# Fitting a minibinder to a Methanobacterium TPR protein

The target is a tetratricopeptide (TPR_1) repeat-containing protein from Methanobacterium, or possibly one domain of it: MGLLGPDRNSFYKKGLEKIQKGDFVGAIKHFDSTLAFDPEFAAAWCDKGVAFNNMGDNMEALKCYEKAIELDPSFLRAWYNKSVILYINDDFEGALKCTDKMLEMPLNESDQVNILNNKGMILNKLGRYREALDYYDKALEINPLEKVILENKKELEEKIGKK

The starting design is a 71-residue helical minibinder: MSKKEKKSAKKFLAFYKFLNSEQREAFDSLAEIIKNSEDPSESIKAFKEALSGVYFAEATFMLGYLLSLKK

Predicted starting complex, target first:
């Protein structure tokens, strides 16, 4: 039967279009239709979480991201979204755990640079400044001209140097 | 200052800090275009193209936040 495949993809695509238009309630409706056809579609769970996050419902967003991770523990985007929402809620230890999991995965260079920098930012919030500098330096080893990371490093060095 | 405005500002600043240099430049350029443009449709398309291959929850939220500030 090809009914599951075409119907699933059609509803999922419509959900993504609703996200892009800012219709997050409509997006959730289409993702729910997608998940009725394929409850193990991790991307649909993750994007349902995106819709909840944009509506300000962080608790429901986290549940969706966690479901996506349960279904596919290697789903980088779900881990990333979870880490950011935890960071925003000042759960820096939780964000750090997510970041450590992502660094265990195969990463392209761009993702590796971004995630190493994110770990540095989280460690800075935790007051673990030397470790934060080390992770900024690891990211700069891969992309030495990344201006945001150079700025983060400079700001932290200035903070430490005030002592 | 309203609690909702405080939460939105905190979320925006956190998302902005997670952007790399290329993404920040794309967002800053888009913000300037939106401030000077009456039609956000082309600006939204340009922003999505600048982030080609990457769709993060923060990108969608930041665009909505920026557009809400214009009004």
């Amino acid at each position: 039967m090809g009914l599951l495949g075409p119907d699933r993809n059609s509803f999922y695509k419509k959900g993504l279009e609703k996200i892009q238009k800012g219709d997050f309630v409509g997006a959730i409706k289409h993702f729910d239709s997608t998940l009725a056809f394929d409850p193990e579609f991790a991307a649909a769970w993750c994007d349902k979480g995106v819709a909840f996050n944009n509506m300000g419902d962080n608790m429901e967003a986290l549940k969706c991201y966690e479901k996506a991770i349960e279904l596919d523990p290697s789903f980088l985007r779900a881990w990333y979204n979870k880490s950011v929402i935890l960071y925003i809620n000042d759960d820096f230890e939780g964000a750090l755990k997510c970041t450590d999991k992502m660094l265990e995965m195969p990463l392209n260079e761009s993702d590796q640079v971004n995630i190493l920098n994110n770990k540095g930012m989280i460690l800075n919030k935790l007051g673990r400044y030397r470790e934060a500098l080390d992770y900024y330096d690891k990211a700069l080893e891969i992309n030495p001209l990344e201006k945001v990371i150079l700025e983060n490093k400079k700001e932290l060095e200035e903070k430490i140097g005030k002592k | 200052m309203s609690k909702k405005e405080k939460k939105s500002a905190k979320k925006f600043l956190a998302f902005y800090k997670f952007l790399n240099s290329e993404q920040r430049e794309a967002f800053d350029s888009l913000a300037e275009i939106i401030k000077n443009s009456e039609d956000p449709s082309e600006s939204i398309k340009a922003f999505k193209e600048a982030l080609s291959g990457v769709y993060f929850a923060e990108a969608t939220f930041m665009l909505g936040y920026l557009l809400s500030l214009k009004k």

The site is mostly helical. It runs from target I19, Q20 and F24, past V50, N53 and N54, across Y80, V84, Y87 and I88, and on to N114, M121 and V148, with D90 and E146 in loops. All structures and outcomes here are model predictions, untested by experiment. Each step mutates the incumbent, the best design so far, and is judged against it.

## Helix 1 along target N53 and I88

The first step is K11→R/F15→H/E58→Y. Binder K11 hydrogen-bonds to target N53 and rests on I88, binder F15 covers target V84 and I88, and binder E58 only grazes target Y80 and N81. The combination is predicted to be neutral. The arginine adds a hydrogen bond to target N58 and the tyrosine one to target N81, while binder Y55 bonds to target Y80. The histidine makes little contact, so polar gains may be offsetting lost hydrophobic packing.

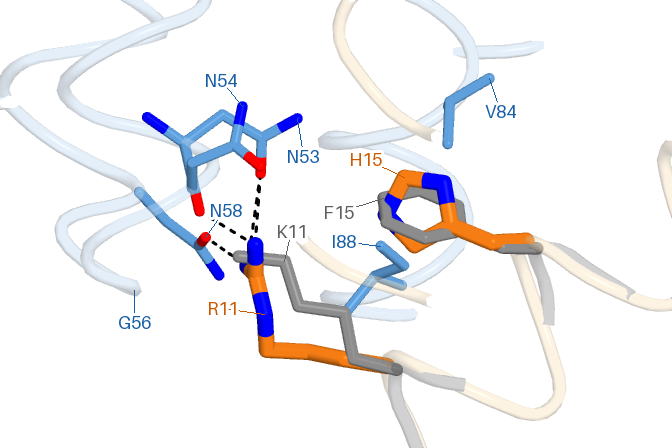
K11→R and F15→H near target N53, N58, V84 and I88, with old side chains gray, new ones orange and target residues blue. Here and below, any dashes link polar atoms that lie close in one sampled model; only those that persist from model to model count as bonds in the text.

Next is K11→Q/K35→I/F56→E. Of the replaced residues, only K11 has steady partners, target N53 and I88. The variant scores about level with the incumbent. Glutamine keeps both partners but drops the bond to the N53 backbone, which suggests that position 11 can manage without a positive charge. Elsewhere, binder K7 bonds to the backbone of target G56, and binder F15 slips off I88.

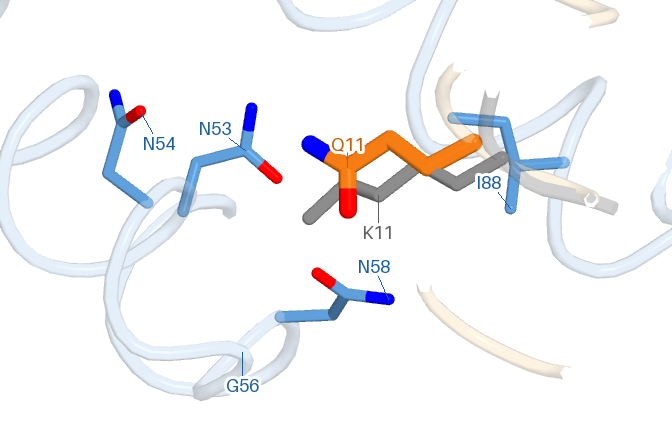
K11→Q beside target N53, N54 and I88.

A14→E replaces a small binder residue lying against target I88. The mutation is predicted to be deleterious. The model cannot place this variant reliably, so there are no contacts to explain the loss, and the result may be particular to this sequence background.

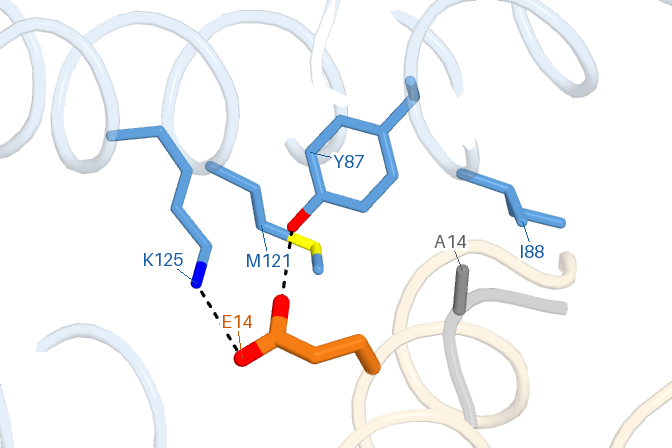
A14→E near target Y87, I88 and K125.

## The end of helix 1 and the flanking contacts

F18→Y/F56→E/A57→G changes two contacting residues and an unengaged one. Binder F18 lies against target V84, Y87, N118 and M121, binder A57 sits on target V50, and F56 has no regular partner. This design scores below the incumbent and has no dependable pose. An added hydroxyl in a largely nonpolar patch could be responsible, as could a glycine that loosens helix 4.

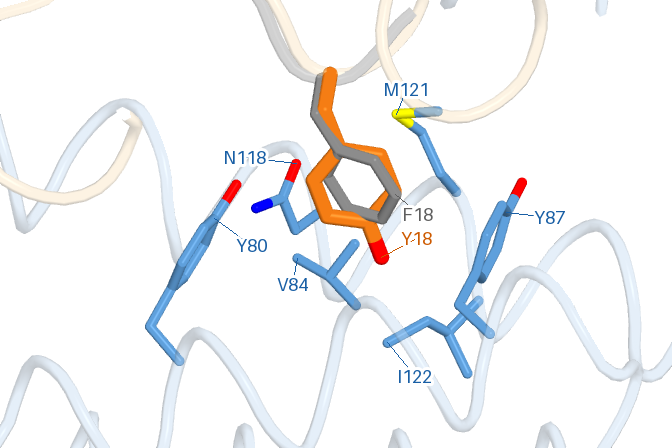
F18→Y among target V84, Y87, N118 and M121.

L19→R alters a binder loop residue that just brushes target V148. The variant is expected to be a weaker binder, and its placement is uncertain. So slight a contact hardly accounts for that; perhaps the leucine supports the binder's own fold.

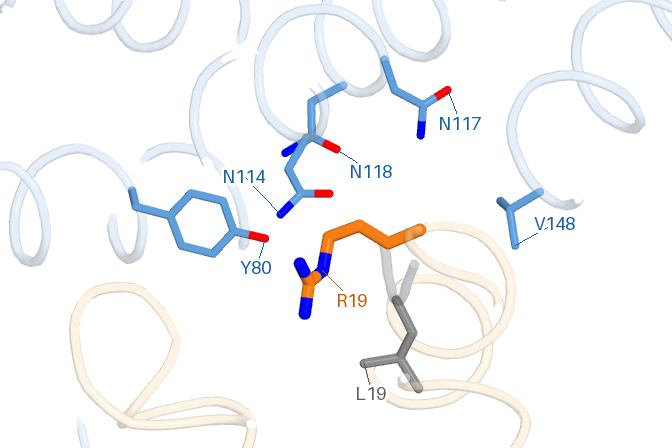
L19→R near target N114, N118 and V148.

K10→D/K48→E/E58→R reverses three charges. Binder K10 forms a salt bridge with target D90, while K48 and E58 are only in glancing contact with target Q20 and with Y80 and N81, respectively. The set is predicted to be damaging, with no clear binding mode. An aspartate facing D90 would turn attraction into repulsion, though the other reversals may contribute.

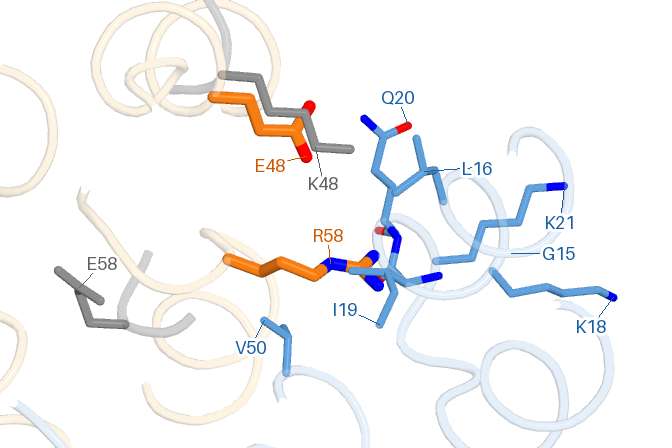
E58→R and K48→E, overlaid on the earlier design's pose, near target I19, Q20 and V50.

In F18→K/Y55→P/T60→S, the phenylalanine comes from the patch around target V84 and Y87, the threonine from against target F24 and N54, and the tyrosine from a loop position without steady contact. The result scores far below the incumbent, and no convincing complex emerges. Partly burying a lysine's charge, constraining the loop with proline and removing threonine's methyl group are all plausible costs.

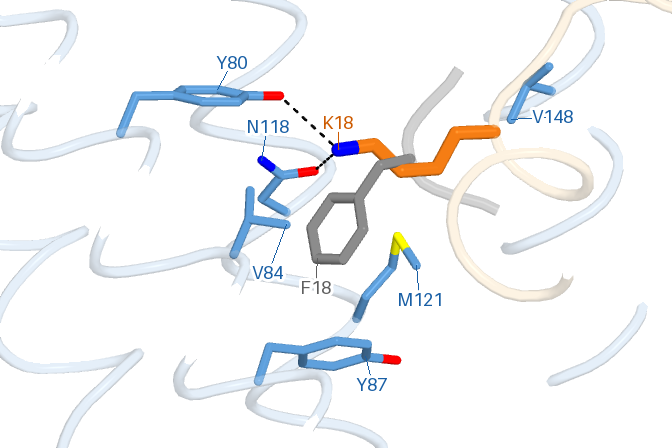
F18→K facing target V84, Y87 and M121.

Y55→S changes that loop residue alone, which again has no lasting hold on the target. It is predicted to be deleterious, and the pose is unresolved. The incumbent's contacts offer no explanation, although a large ring might help shape the loop or reach the target intermittently.

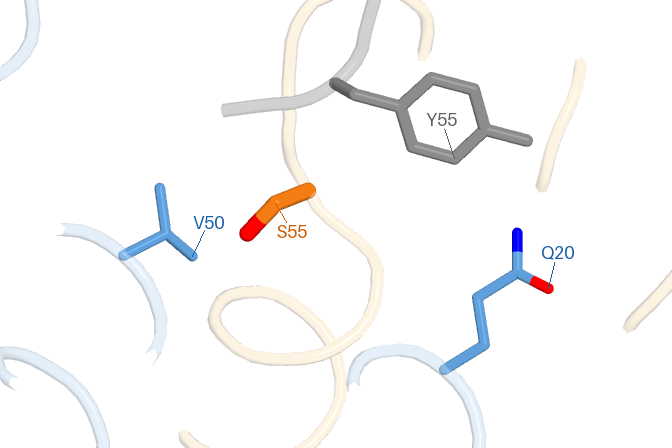
Y55→S, superimposed on the earlier design's pose, with target Q20 and V50.

R24→Q, in binder helix 2, replaces an arginine leaning on target V148. The substitution is predicted to be tolerated, without any gain. Glutamine leans on the same valine, so the contact probably depends on the aliphatic stem more than on the charge.

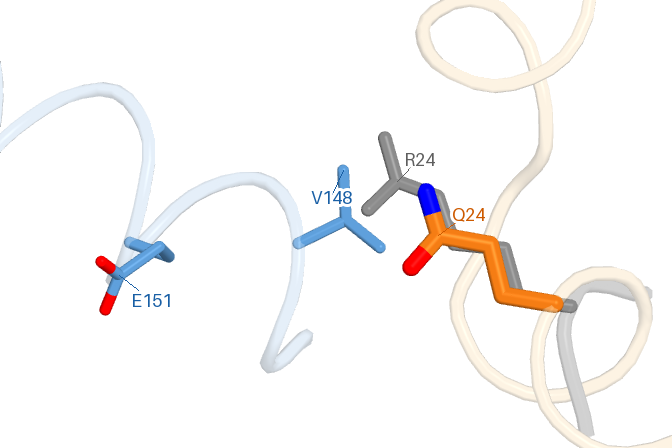
R24→Q beside target V148 and E151.

## Around target V84, Y87 and D90

The next step is F18→I/S21→R/E58→Y. Binder F18 covers the target V84/Y87 patch, and binder E58 skims target Y80 and N81. Binder S21 hydrogen-bonds to target E146 and to the backbone of K147 and V148. The variant scores below the incumbent and cannot be placed with confidence. Arginine may be too long for the serine's close polar contacts, or the branched isoleucine may fit poorly.

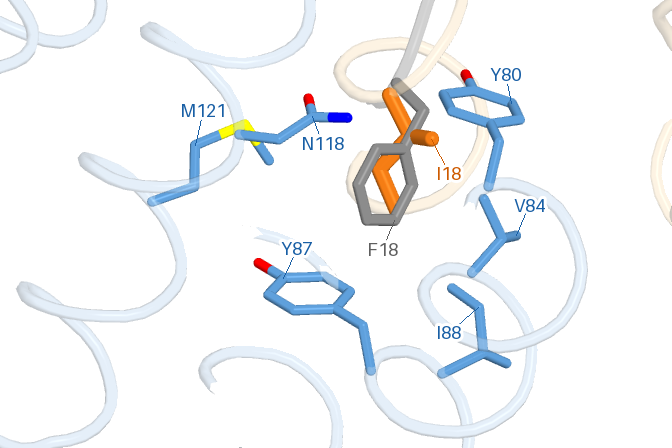
F18→I near target V84, Y87, I88 and M121.

F18→Y now comes alone, adding only a hydroxyl to the ring that touches target V84, Y87, N118 and M121. The design is expected to be a weaker binder, and it lacks a reliable pose. The patch may have no room for the hydroxyl, or no suitable partner for it. This mutation could therefore account for the loss in the earlier combination that contained it.

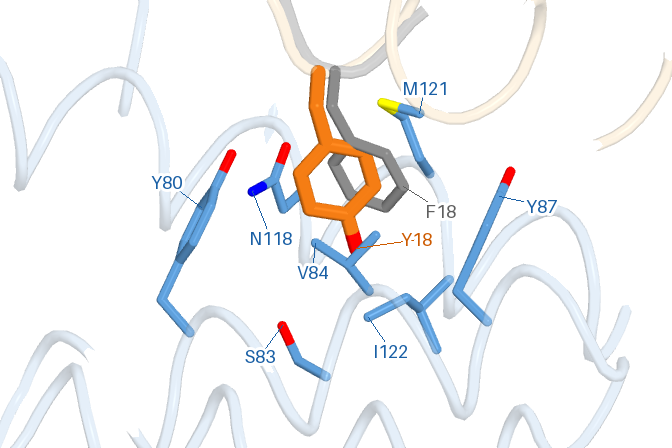
F18→Y with target S83, V84, Y87 and M121.

F18→M puts a flexible thioether chain in place of the ring on that same patch. This is predicted to be beneficial, and the variant becomes the incumbent. Methionine keeps target V84 and Y87 but gives up N118 and M121, while binder F61 now nestles against target N54. A slimmer, adaptable hydrophobic side chain may let the whole binder seat better, even though it touches less itself.

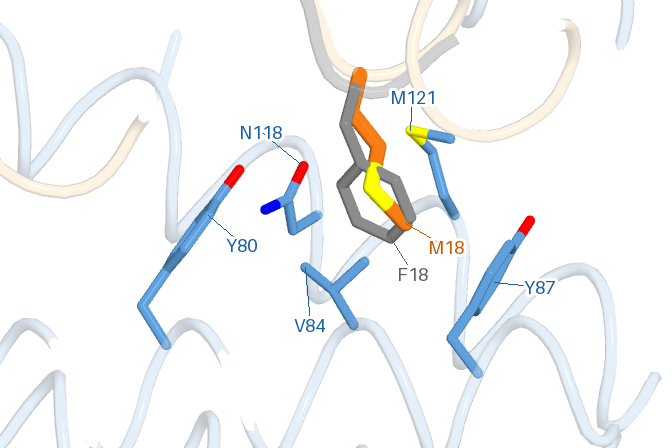
F18→M against target V84 and Y87, with N118 and M121 nearby.

K11→E/M18→D/Y55→F follows. Binder K11 holds target N53 and I88, and binder M18 lies on target V84 and Y87. In the new incumbent, binder Y55 is engaged too, resting on target Y80 and N114 and hydrogen-bonding to the latter. The combination is predicted to be severely damaging and yields no credible pose. Stripping water from an aspartate on the hydrophobic patch is the likeliest cost, but the mutations are not separated.

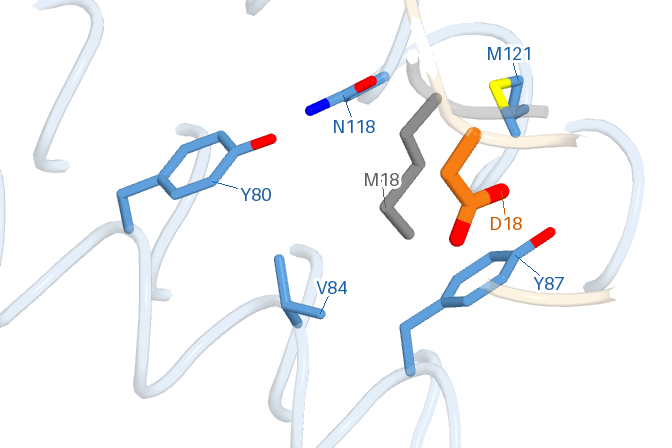
M18→D, laid over the earlier design's pose, facing target V84, Y87 and M121.

K10→F exchanges the lysine paired with target D90 for an aromatic ring. It scores far below the incumbent, with no trustworthy placement. Phenylalanine cannot make the salt bridge, and together with the earlier set containing K10→D, this points to a need for positive charge here.

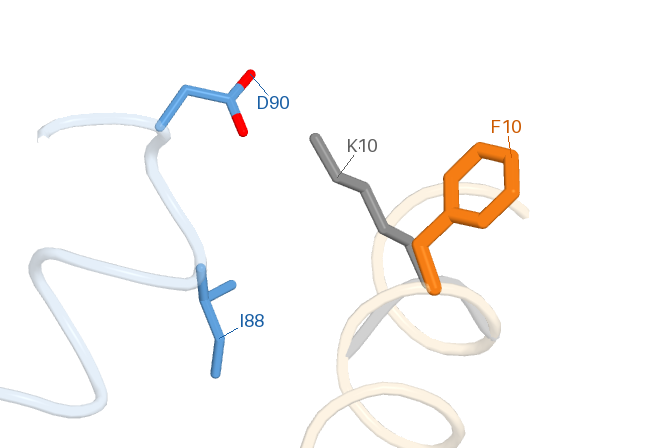
K10→F next to target I88 and D90.

## The loop and the start of helix 4

V54→L lengthens a binder loop residue that sits against target L76, R77 and Y80. The mutation is predicted to be advantageous and is carried forward. Leucine keeps those contacts and reaches target D111, to which binder Y55 now also hydrogen-bonds. The extra carbon probably fills this recess more completely.

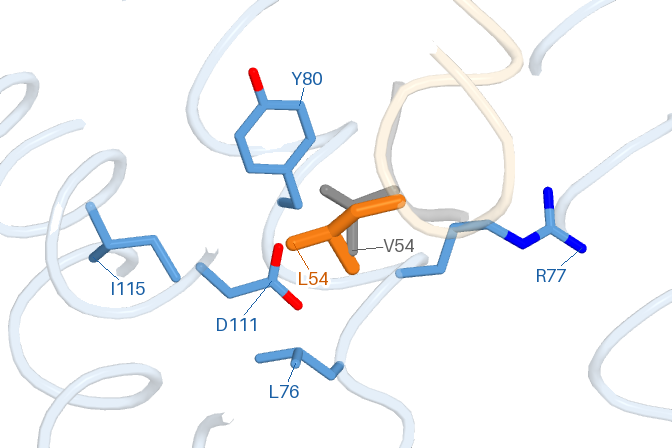
V54→L among target L76, R77, Y80 and D111.

Then comes K48→R/Y55→F/F56→D. In this incumbent, binder K48 hydrogen-bonds to target Q20, and binder Y55 rests on target Y80 while bonding to D111 and N114. Binder F56 is now seated on target L16, I19, D47 and V50. The variant is expected to be a much weaker binder.

Arginine only skims target Q20, and the new phenylalanine lies on Y80 and N114 without the hydrogen bonds. The aspartate loses all steady contact, and binder T60 leaves target I19, although binder K10 gains a bond to the target I88 backbone. Position 56 is the main suspect, since it trades hydrophobic cover for a negative charge near target D47. F56→E appeared in a neutral set earlier, but the ring was then unengaged.

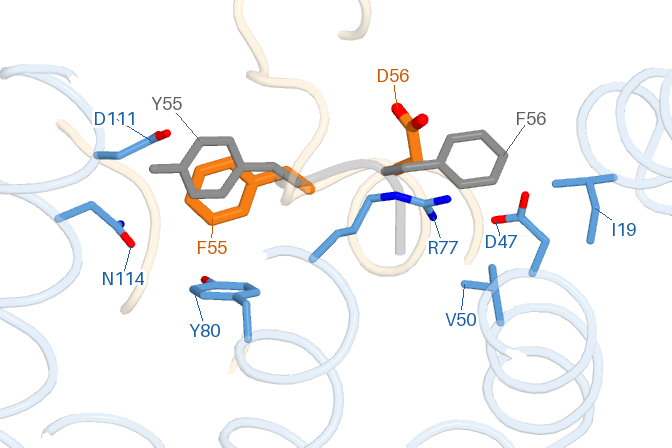
Y55→F and F56→D with target I19, D47, V50, Y80, D111 and N114.

A14→E/Y55→F/E58→I takes in the alanine on target I88, the tyrosine at target Y80, D111 and N114, and a glutamate that now both touches and hydrogen-bonds to target Y80. This design scores above the incumbent and replaces it. Binder E14 still lies on target I88, F55 rests on target Y80 and N114, and I58 makes light contact with target Y80 and V84. The backbone of binder M18 gains a hydrogen bond to target N114, while binder T60 loses target I19.

A less polar surface around target Y80 may repay the lost hydrogen bonds, though no single mutation can be credited. A14→E was unfavorable alone in the starting design, so either its context has changed or its companions outweigh it. Y55→F now looks an unlikely main cause of the two large losses that included it.

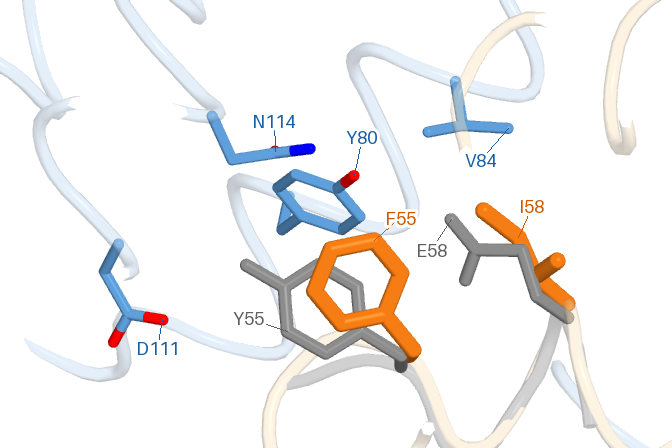
Y55→F and E58→I around target Y80, V84, D111 and N114.

## The middle and start of helix 1

F15→Y adds a hydroxyl to the binder ring covering target V84 and I88. The effect is predicted to be neutral, so the incumbent stays. Tyrosine preserves the packing and hydrogen-bonds to target N53. That bond may simply compensate for the water the hydroxyl gives up.

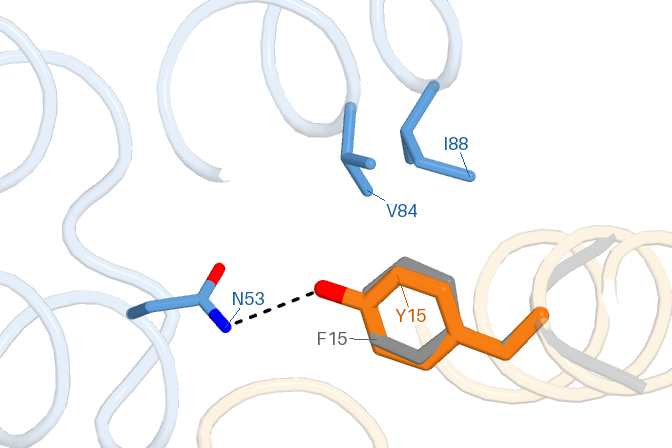
F15→Y beside target N53, V84 and I88.

E5→Q removes a charge near the binder's N-terminus, from a residue with no persistent target contact. It scores about the same as the incumbent and is not retained. Glutamine also stays clear of the target, which probably explains the lack of effect.

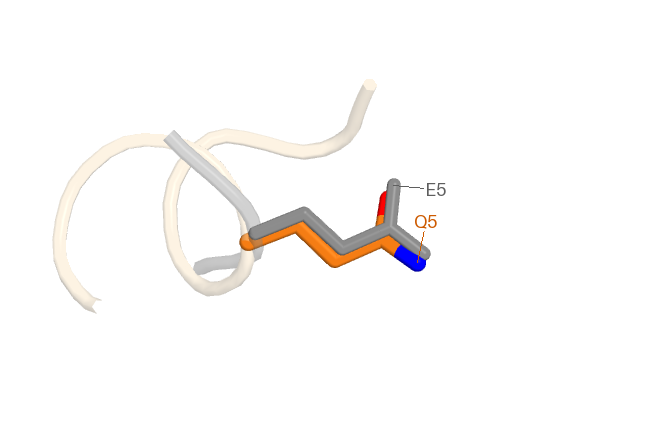
E5→Q, with no target residue near enough to draw.

## The interface as a whole

The best design carries A14→E/F18→M/V54→L/Y55→F/E58→I: MSKKEKKSAKKFLEFYKMLNSEQREAFDSLAEIIKNSEDPSESIKAFKEALSGLFFAIATFMLGYLLSLKK

It scores far above the starting design, and its interface is predicted with confidence.

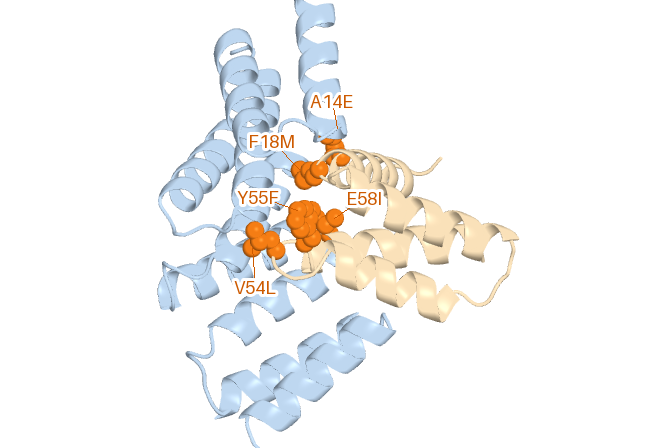
The final complex, with the target pale blue, the binder pale orange and side chains that differ from the start as orange spheres.

The predictions favor hydrophobic side chains of the right shape across the middle of this site. On target V84 and Y87, binder position 18 does best with methionine; tyrosine is unfavorable, as is every combination containing isoleucine, lysine or aspartate there. Beside it, position 15 takes phenylalanine or tyrosine over target V84 and I88. Around target Y80, the preferred design has leucine at 54 and an aromatic ring at 55, with isoleucine at 58 supported only as part of a set. Binder F56, A57 and T60 extend the packing to target I19, V50 and F24.

Around that core, the predictions favor keeping binder K10 opposite target D90. Position 11 accepts lysine, arginine or glutamine toward target N53, and position 24 arginine or glutamine on target V148. The best design also retains hydrogen bonds from binder S21 to target E146, K48 to Q20 and the F61 backbone to N54, though none is probed alone. The changes to avoid are losing the charge at 10, putting charge on the hydrophobic patches under 18 and 56, shrinking 55 to serine and replacing L19 with arginine.